Editing a minibinder against a bacterial deaminase-reductase domain

The starting design was a 65-residue minibinder with three helices and an acidic loop, lying across a bacterial bifunctional deaminase-reductase C-terminal domain-containing protein.

Target: MSTSVLDMSVSLDGYVADSDDFLGGEDGERLHKWSEAEKDSGRLYEVAAGFRDEWTAAGAVLAGRRTAELMDHWGGDHAGLPIFVPSHRPPGPAARWGYPLVTYVLDGIESAMAQAKAAAGGKDVQVRGAYTAQRALEAGVLDEVQIHQIPVLLGRGRRLFDVLTKEIELEIVRVIDTPEATHIRYRVRR

Starting design: ELSFKELYKKVMSIYKYYSKFPDDDDDDGELSDDVLEELREKYKELKKKNPGNFQYVMIFSFPNV

Computed backbone of the complex, before any changes:
């Protein structure tokens, strides 16, 4: 069965972007620096490559409408994966542009996730966007949360979890610790 | 052609600029058709000028959106 997964790099204090919507640090790349480890860095490279392999093994994408619009639906081509967009309203220009891999789902996020999992064919569904992930959590359709906790305090910016209305229990499934990040995979308890 | 880093910064600048536009729908965060067409043209220009790196930046270097 397919697994829906949120995969996010996050500051220790819970931010996924700084106040300028960059990723922190002098060059605006701090939260992702771990993923760009050089081949001669040994275990750091092996860990980063393993997560890249996980990302490329996904079978479908679920993205919130605002995220999908701001990314122009990845030009209709998110690595060849089908993209499902839960929305209360019909699509606009995206439908006119004929992005055949993009499907807007108007009857709720549960339906959107079910369609995404069917399309994924036993592979993972990548959930894109912090707001959409929180909606999926509240609806009981997000199965796993994978956090790359970066040793930085941003102090401000865009929080990963800021609109949840209830307490949600998580189970720690895997921890990989490196000098660059602590990588934690959680299963969502239901 | 831009370097990977320069391309990332340009994509982020586009994202940030358009993220300030008001939503048409409080629940979905919908942009207007005119704004979406403008945004699309900016990404098309970047992809045309940077065919080797554009998709990589959008998918792998920009996962926190």
């Amino acid at each position: 069965m397919s697994t829906s997964v949120l995969d996010m790099s996050v500051s220790l204090d819970g931010y996924v972007a700084d106040s300028d919507d960059f990723l922190g640090g002098e060059d605006g790349e701090r939260l992702h620096k771990w993923s760009e480890a050089e081949k001669d860095s040994g275990r750091l490279y092996e860990v980063a490559a393993g997560f890249r392999d996980e990302w490329t093994a996904a079978g479908a994408v679920l993205a919130g409408r605002r995220t999908a619009e701001l990314m122009d639906h990845w030009g209709g081509d998110h690595a060849g994966l089908p993209i499902f967009v839960p929305s209360h309203r019909p699509p606009g220009p995206a439908a006119r542009w004929g992005y055949p891999l993009v499907t807007y789902v108007l009857d709720g996020i549960e339906s959107a996730m079910a369609q995404a999992k069917a399309a994924a064919g036993g592979k993972d569904v990548q959930v894109r966007g912090a707001y959409t992930a929180q909606r999926a959590l509240e609806a009981g359709v997000l199965d796993e949360v994978q956090i790359h906790q970066i040793p930085v305090l941003l102090g401000r910016g865009r929080r990963l979890f800021d609109v949840l209305t209830k307490e949600i229990e998580l189970e720690i499934v895997r921890v990989i610790d490196t000098p660059e990040a602590t990588h934690i995979r959680y299963r969502v308890r239901r | 052609e831009l370097s990977f880093k320069e391309l990332y910064k340009k994509v982020m600048s586009i994202y940030k600029y358009y993220s300030k536009f008001p939503d048409d729908d409080d629940d979905d965060g919908e942009l207007s058709d005119d704004v979406l067409e403008e945004l699309r043209e900016k990404y098309k220009e970047l992809k045309k000028k940077n065919p080797g790196n554009f998709q990589y930046v959008m998918i792998f270097s920009f996962p926190n959106v």

The binder's first helix ran alongside target residues D20, F22, L23 and E29, and its acidic loop faced the target's R65, R66 and R89. The second helix lay over target residues E69 to D72 and P93, the third reached the target's W55 and W74, and the tail met the target's V16. All structures and changes in binding described here came from a prediction model, and none was measured.

1. D23E and Y56Q together made no real difference to predicted binding. The longer loop glutamate lost the aspartate's salt bridge to target R66, and Q56 in the third helix gave up the tyrosine's contact and hydrogen bond with target R52. Neither interaction seemed essential, but the edits were not kept.

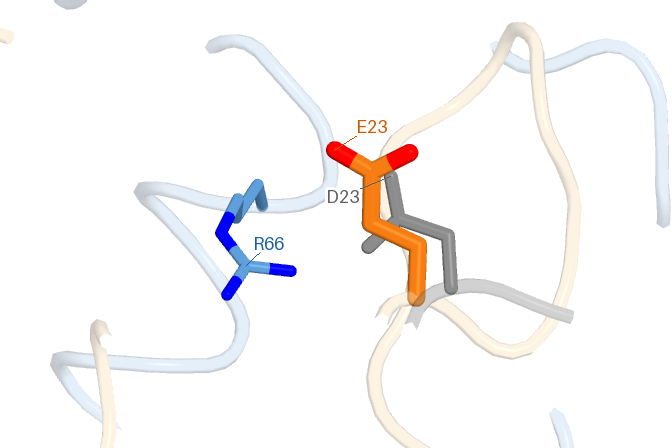
D23E beside target R66, with the old side chain gray, the new one orange and target residues blue. Dashes in these pictures mark polar contacts in a single prediction; a bond that most other predictions lack is treated as absent in the text.

2. Following D33T, the binder was predicted to bind far more weakly. The aspartate, in the second helix, had rested against target P93, whereas threonine only grazed P93 and R96. Losing the charge or adding a branch near the backbone may have unsettled the helix, though the small contact changes hardly explained so large a loss. D33 stayed.

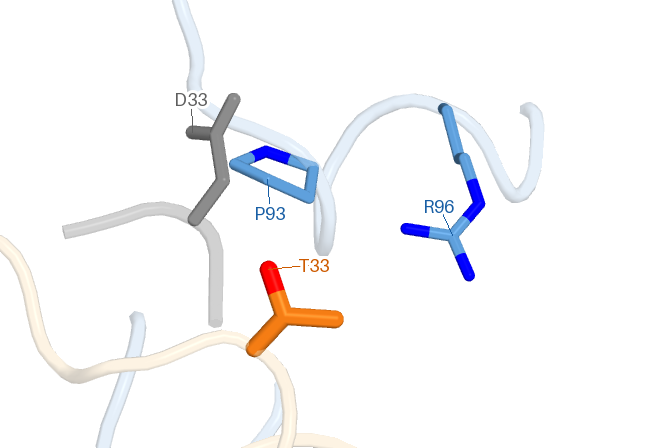
D33T with target P93 and R96, the old binder laid onto the new pose.

3. When L36P was made, predicted recognition of the target deteriorated sharply. The leucine had nestled against target E69 and P93, and the variant could not be placed reliably. Proline lacks a backbone NH and probably disrupted the second helix as well as removing that packing. It was dropped.

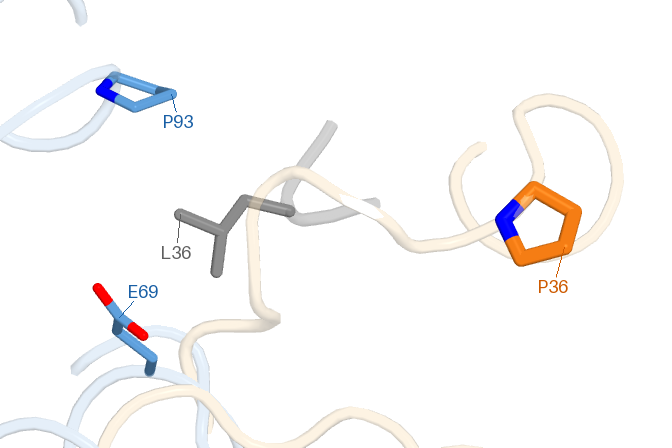
L36P with target E69 and P93, the variant laid onto the earlier design's pose.

4. With Q55N in place, the modelled binding was about the same. The glutamine, in the third helix, had hydrogen-bonded to the backbone of target D77, while the shorter asparagine made no lasting contact. That bond apparently contributed little, and the starting sequence remained the best design so far.

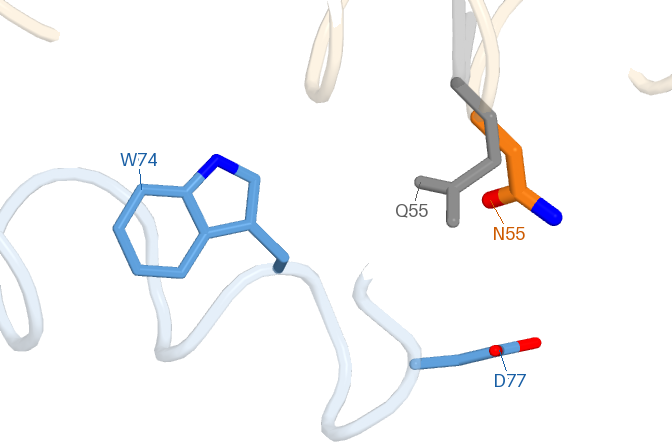
Q55N near target W74 and D77.

5. With R40W, the binder was expected to bind less tightly. In the second helix, the arginine had lain against target D72 and W97. Tryptophan kept those neighbors, added H73, A94 and A95, and hydrogen-bonded to the target's backbone at E69. Even this broader contact may not have made up for removing a positive charge beside acidic D72, and R40 was retained.

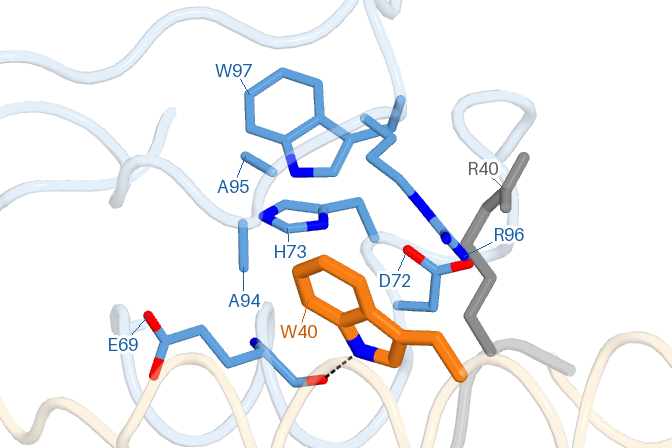
R40W among target E69, D72, H73 and A94 to W97.

6. The next round paired S19K with N64S, and the consequence was a loss in predicted binding. In the first helix, position 19 traded a backbone hydrogen bond to target R66 for contacts with target D20, D21 and L70. In the tail, N64 had fitted against target M8, V16 and L23 and hydrogen-bonded to the V16 backbone, but serine merely brushed the surface. A loosened tail was one possible cause, though the edits were not separated. Neither was kept.

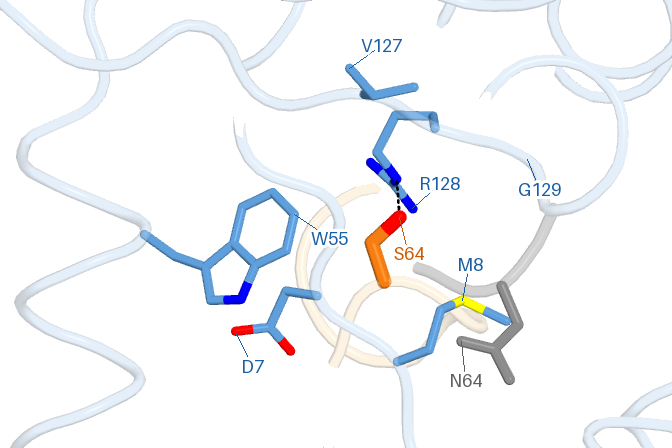
N64S near target D7, M8, W55, R128 and G129, the old binder laid onto the new pose.

7. Following Q55R, the binder was predicted to bind about as strongly as before. Arginine replaced the hydrogen bond to the backbone of target D77 with a salt bridge to its side chain. Since asparagine had also made little difference, the position looked tolerant, and Q55 stayed.

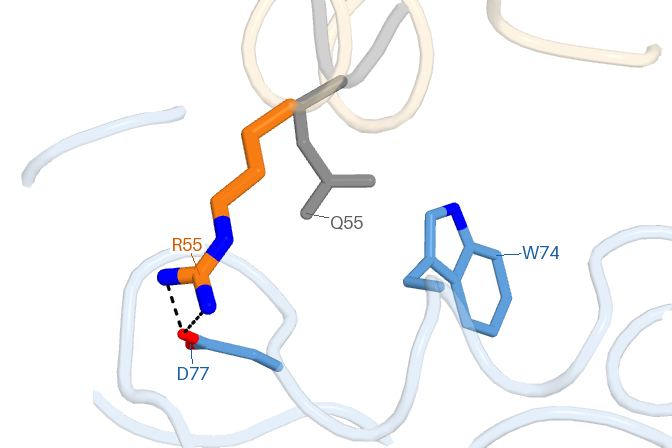
Q55R near target W74 and D77.

8. Once L39A was made, computed recognition fell steeply. The leucine had joined the second helix to target L70, and alanine no longer held any contact with the target. The hydrophobic pairing evidently mattered, perhaps also for bracing the binder's own helices. The edit was discarded.

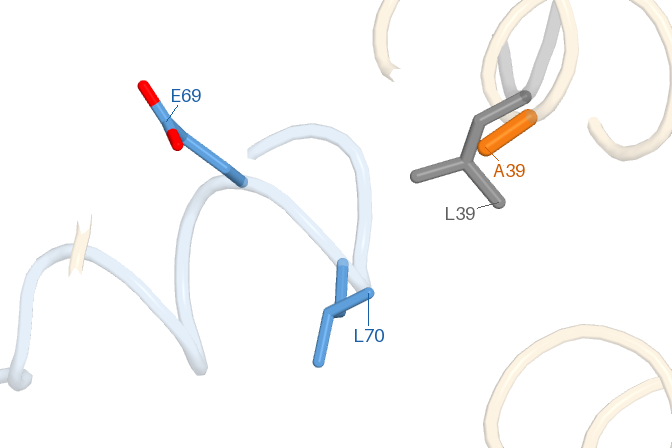
L39A beside target E69 and L70.

9. With L39F and Y56F in place, the model suggested much worse binding. No dependable pose emerged, so the former contacts with target L70 and R52 could not be followed. Because position 56 had accepted glutamine in round 1, suspicion fell on a ring too bulky for position 39, although that remained an inference. Both edits were dropped.

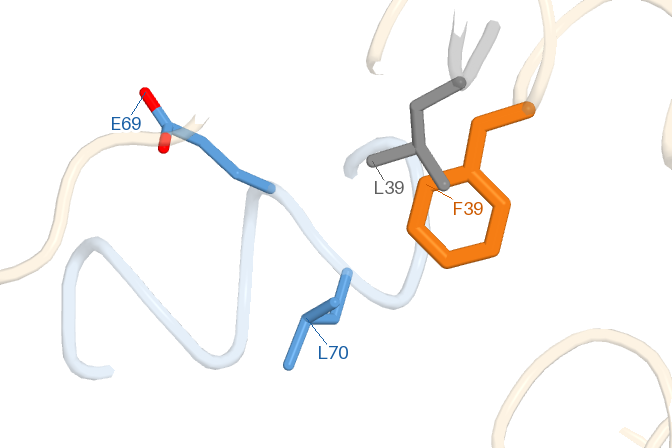
L39F beside target E69 and L70.

10. With P63K, the binder was expected to bind more tightly. The proline in the tail had only skimmed target R128, whereas lysine formed a salt bridge with target D7 and lay against target W55. Lysine probably suited this spot because its hydrocarbon stem can cover an aromatic ring while its tip reaches a carboxylate. This became the best design so far, and K63 was carried forward.

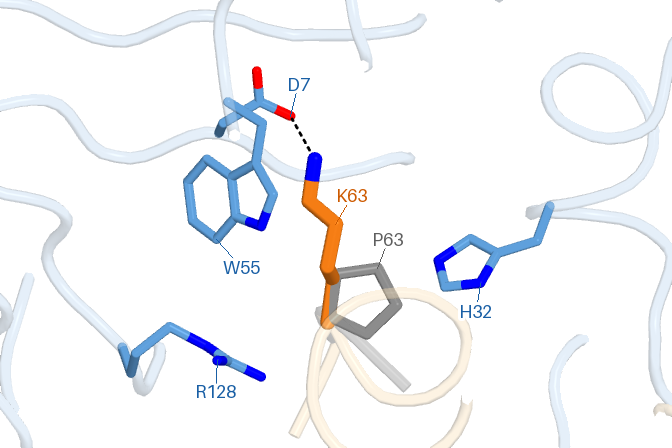
P63K among target D7, H32, W55 and R128.

11. Y18W and D33E together brought a large loss in predicted binding. Position 18, in the first helix, was marginal to the interface with either ring. D33 had been touching target G92, while glutamate met target P93 and formed a salt bridge with R96. Meanwhile, binder R40 lost its bonds to target D72 and Y99. Together with D33T, this hinted that position 33 needed aspartate, but W18 could have shared the blame. Neither edit was kept.

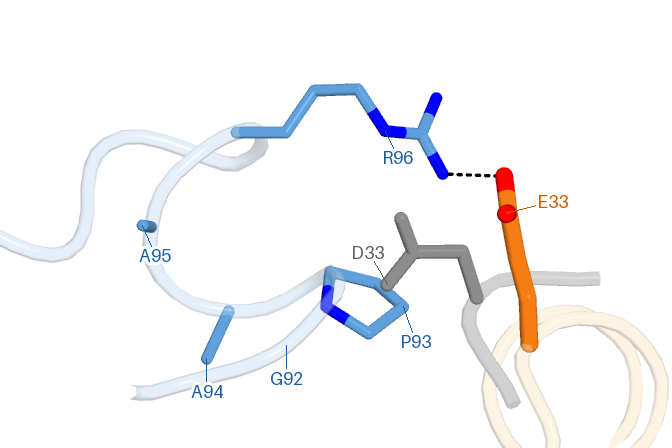
D33E alongside target G92 to R96.

12. Following E30F and Y43N, the binder was predicted to bind much more weakly. The loop glutamate had formed salt bridges with target R65 and R89, which phenylalanine exchanged for contacts with target R66, E69 and L70. In the second helix, Y43 had covered target L70, M71 and D72 and hydrogen-bonded to the L70 backbone, while asparagine scarcely reached the surface. Losing either the charge pairing or the aromatic cover could have been costly, and both original residues stayed.

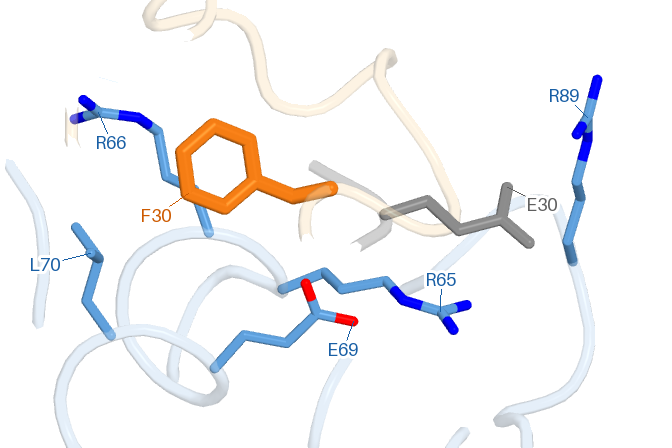
E30F among target R65, R66, E69, L70 and R89.

13. When G29L was made, modelled recognition deteriorated. Like the glycine, leucine made only glancing contacts around target R66 and E69. The surrounding loop rearranged, and binder D25 lost its salt bridge to target R89. A bulky hydrophobic side chain probably fitted poorly among these charges, so it was not kept.

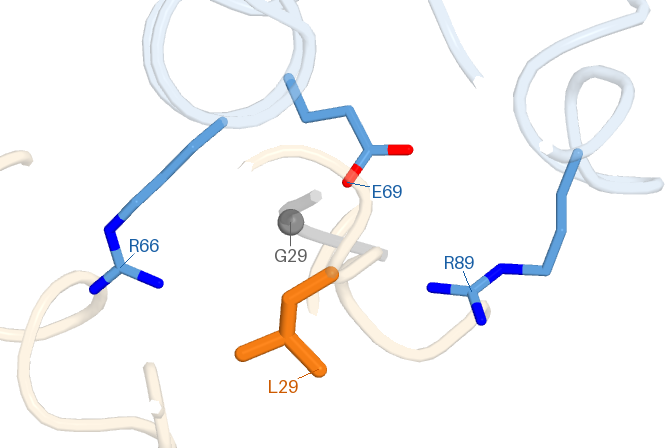
G29L near target R66, E69 and R89.

14. With M12Y and P22L in place, the model pointed to better binding. In the first helix, tyrosine preserved the methionine's contact with target F22. In the loop, proline had hardly reached target R66, but leucine settled against both R66 and L70. Extra hydrophobic cover there was a plausible explanation, although neither edit was tried alone. Both were carried into the new best design so far.

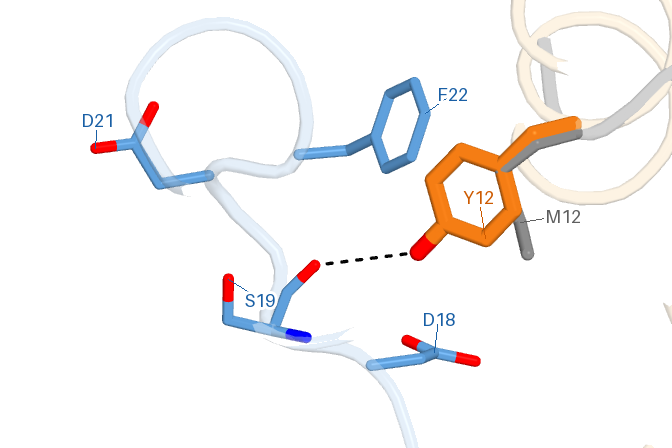
M12Y near target D18, S19, D21 and F22.

15. With G29A and S61L, the binder was expected to bind more tightly. Position 29, previously in only light contact, now made a backbone-to-backbone hydrogen bond with target R66. Alanine may have restrained the loop without the bulk of leucine. In the third helix, L61 reached target E36, where serine had made no steady contact. Binder K9 also gained a salt bridge to target E29. The credit could not be divided between the edits, and both were kept.

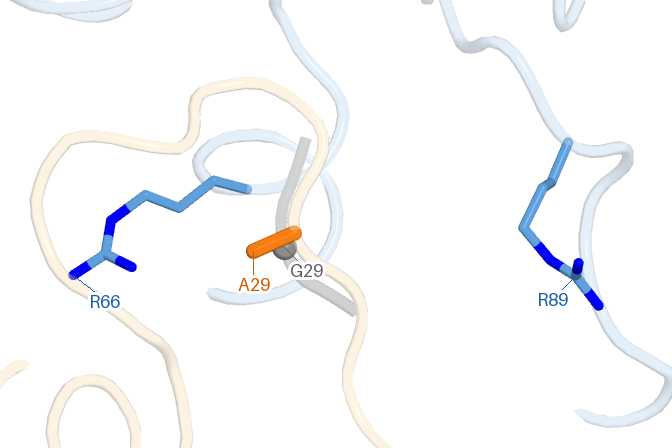
G29A near target R66 and R89.

The best design overall carried M12Y, P22L, G29A, S61L and P63K. Its predicted binding was far better than that of the start, and its interface was modelled with confidence.

Final design: ELSFKELYKKVYSIYKYYSKFLDDDDDDAELSDDVLEELREKYKELKKKNPGNFQYVMIFLFKNV

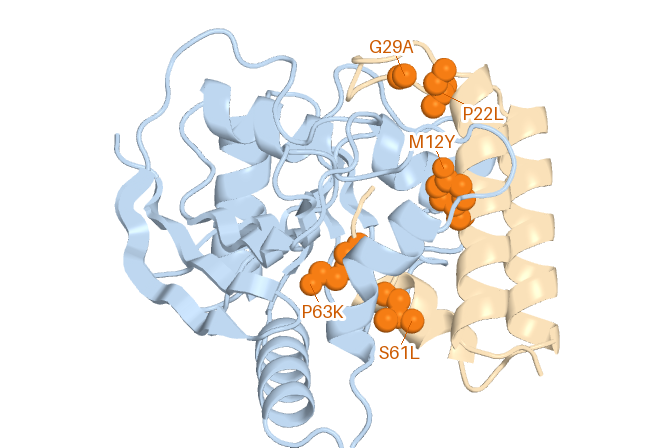
The final complex, with the target pale blue, the binder pale orange and the side chains that differ from the start as orange spheres.

The predictions favored hydrophobic cover over the target's L70 and M71, supplied by binder Y15, L22, L39, Y43 and M58, with leucine the preferred size at 39. Around that patch they favored complementary charges: binder R40 at target D72, binder K63 at target D7 and, less directly tested, binder E30 between target R65 and R89. They also favored aspartate at binder position 33, an unbroken helix through L36 and a small residue at 29, and were consistent with keeping N64 against target V16. Binder positions 23, 55 and 56 appeared more forgiving, while Y12, L22, A29 and L61 had support only as members of paired edits. The changes to avoid, on these predictions, were proline in the second helix, shrinking or probably enlarging L39, and placing bulky hydrophobic residues at charged sites, even where they touched more of the target.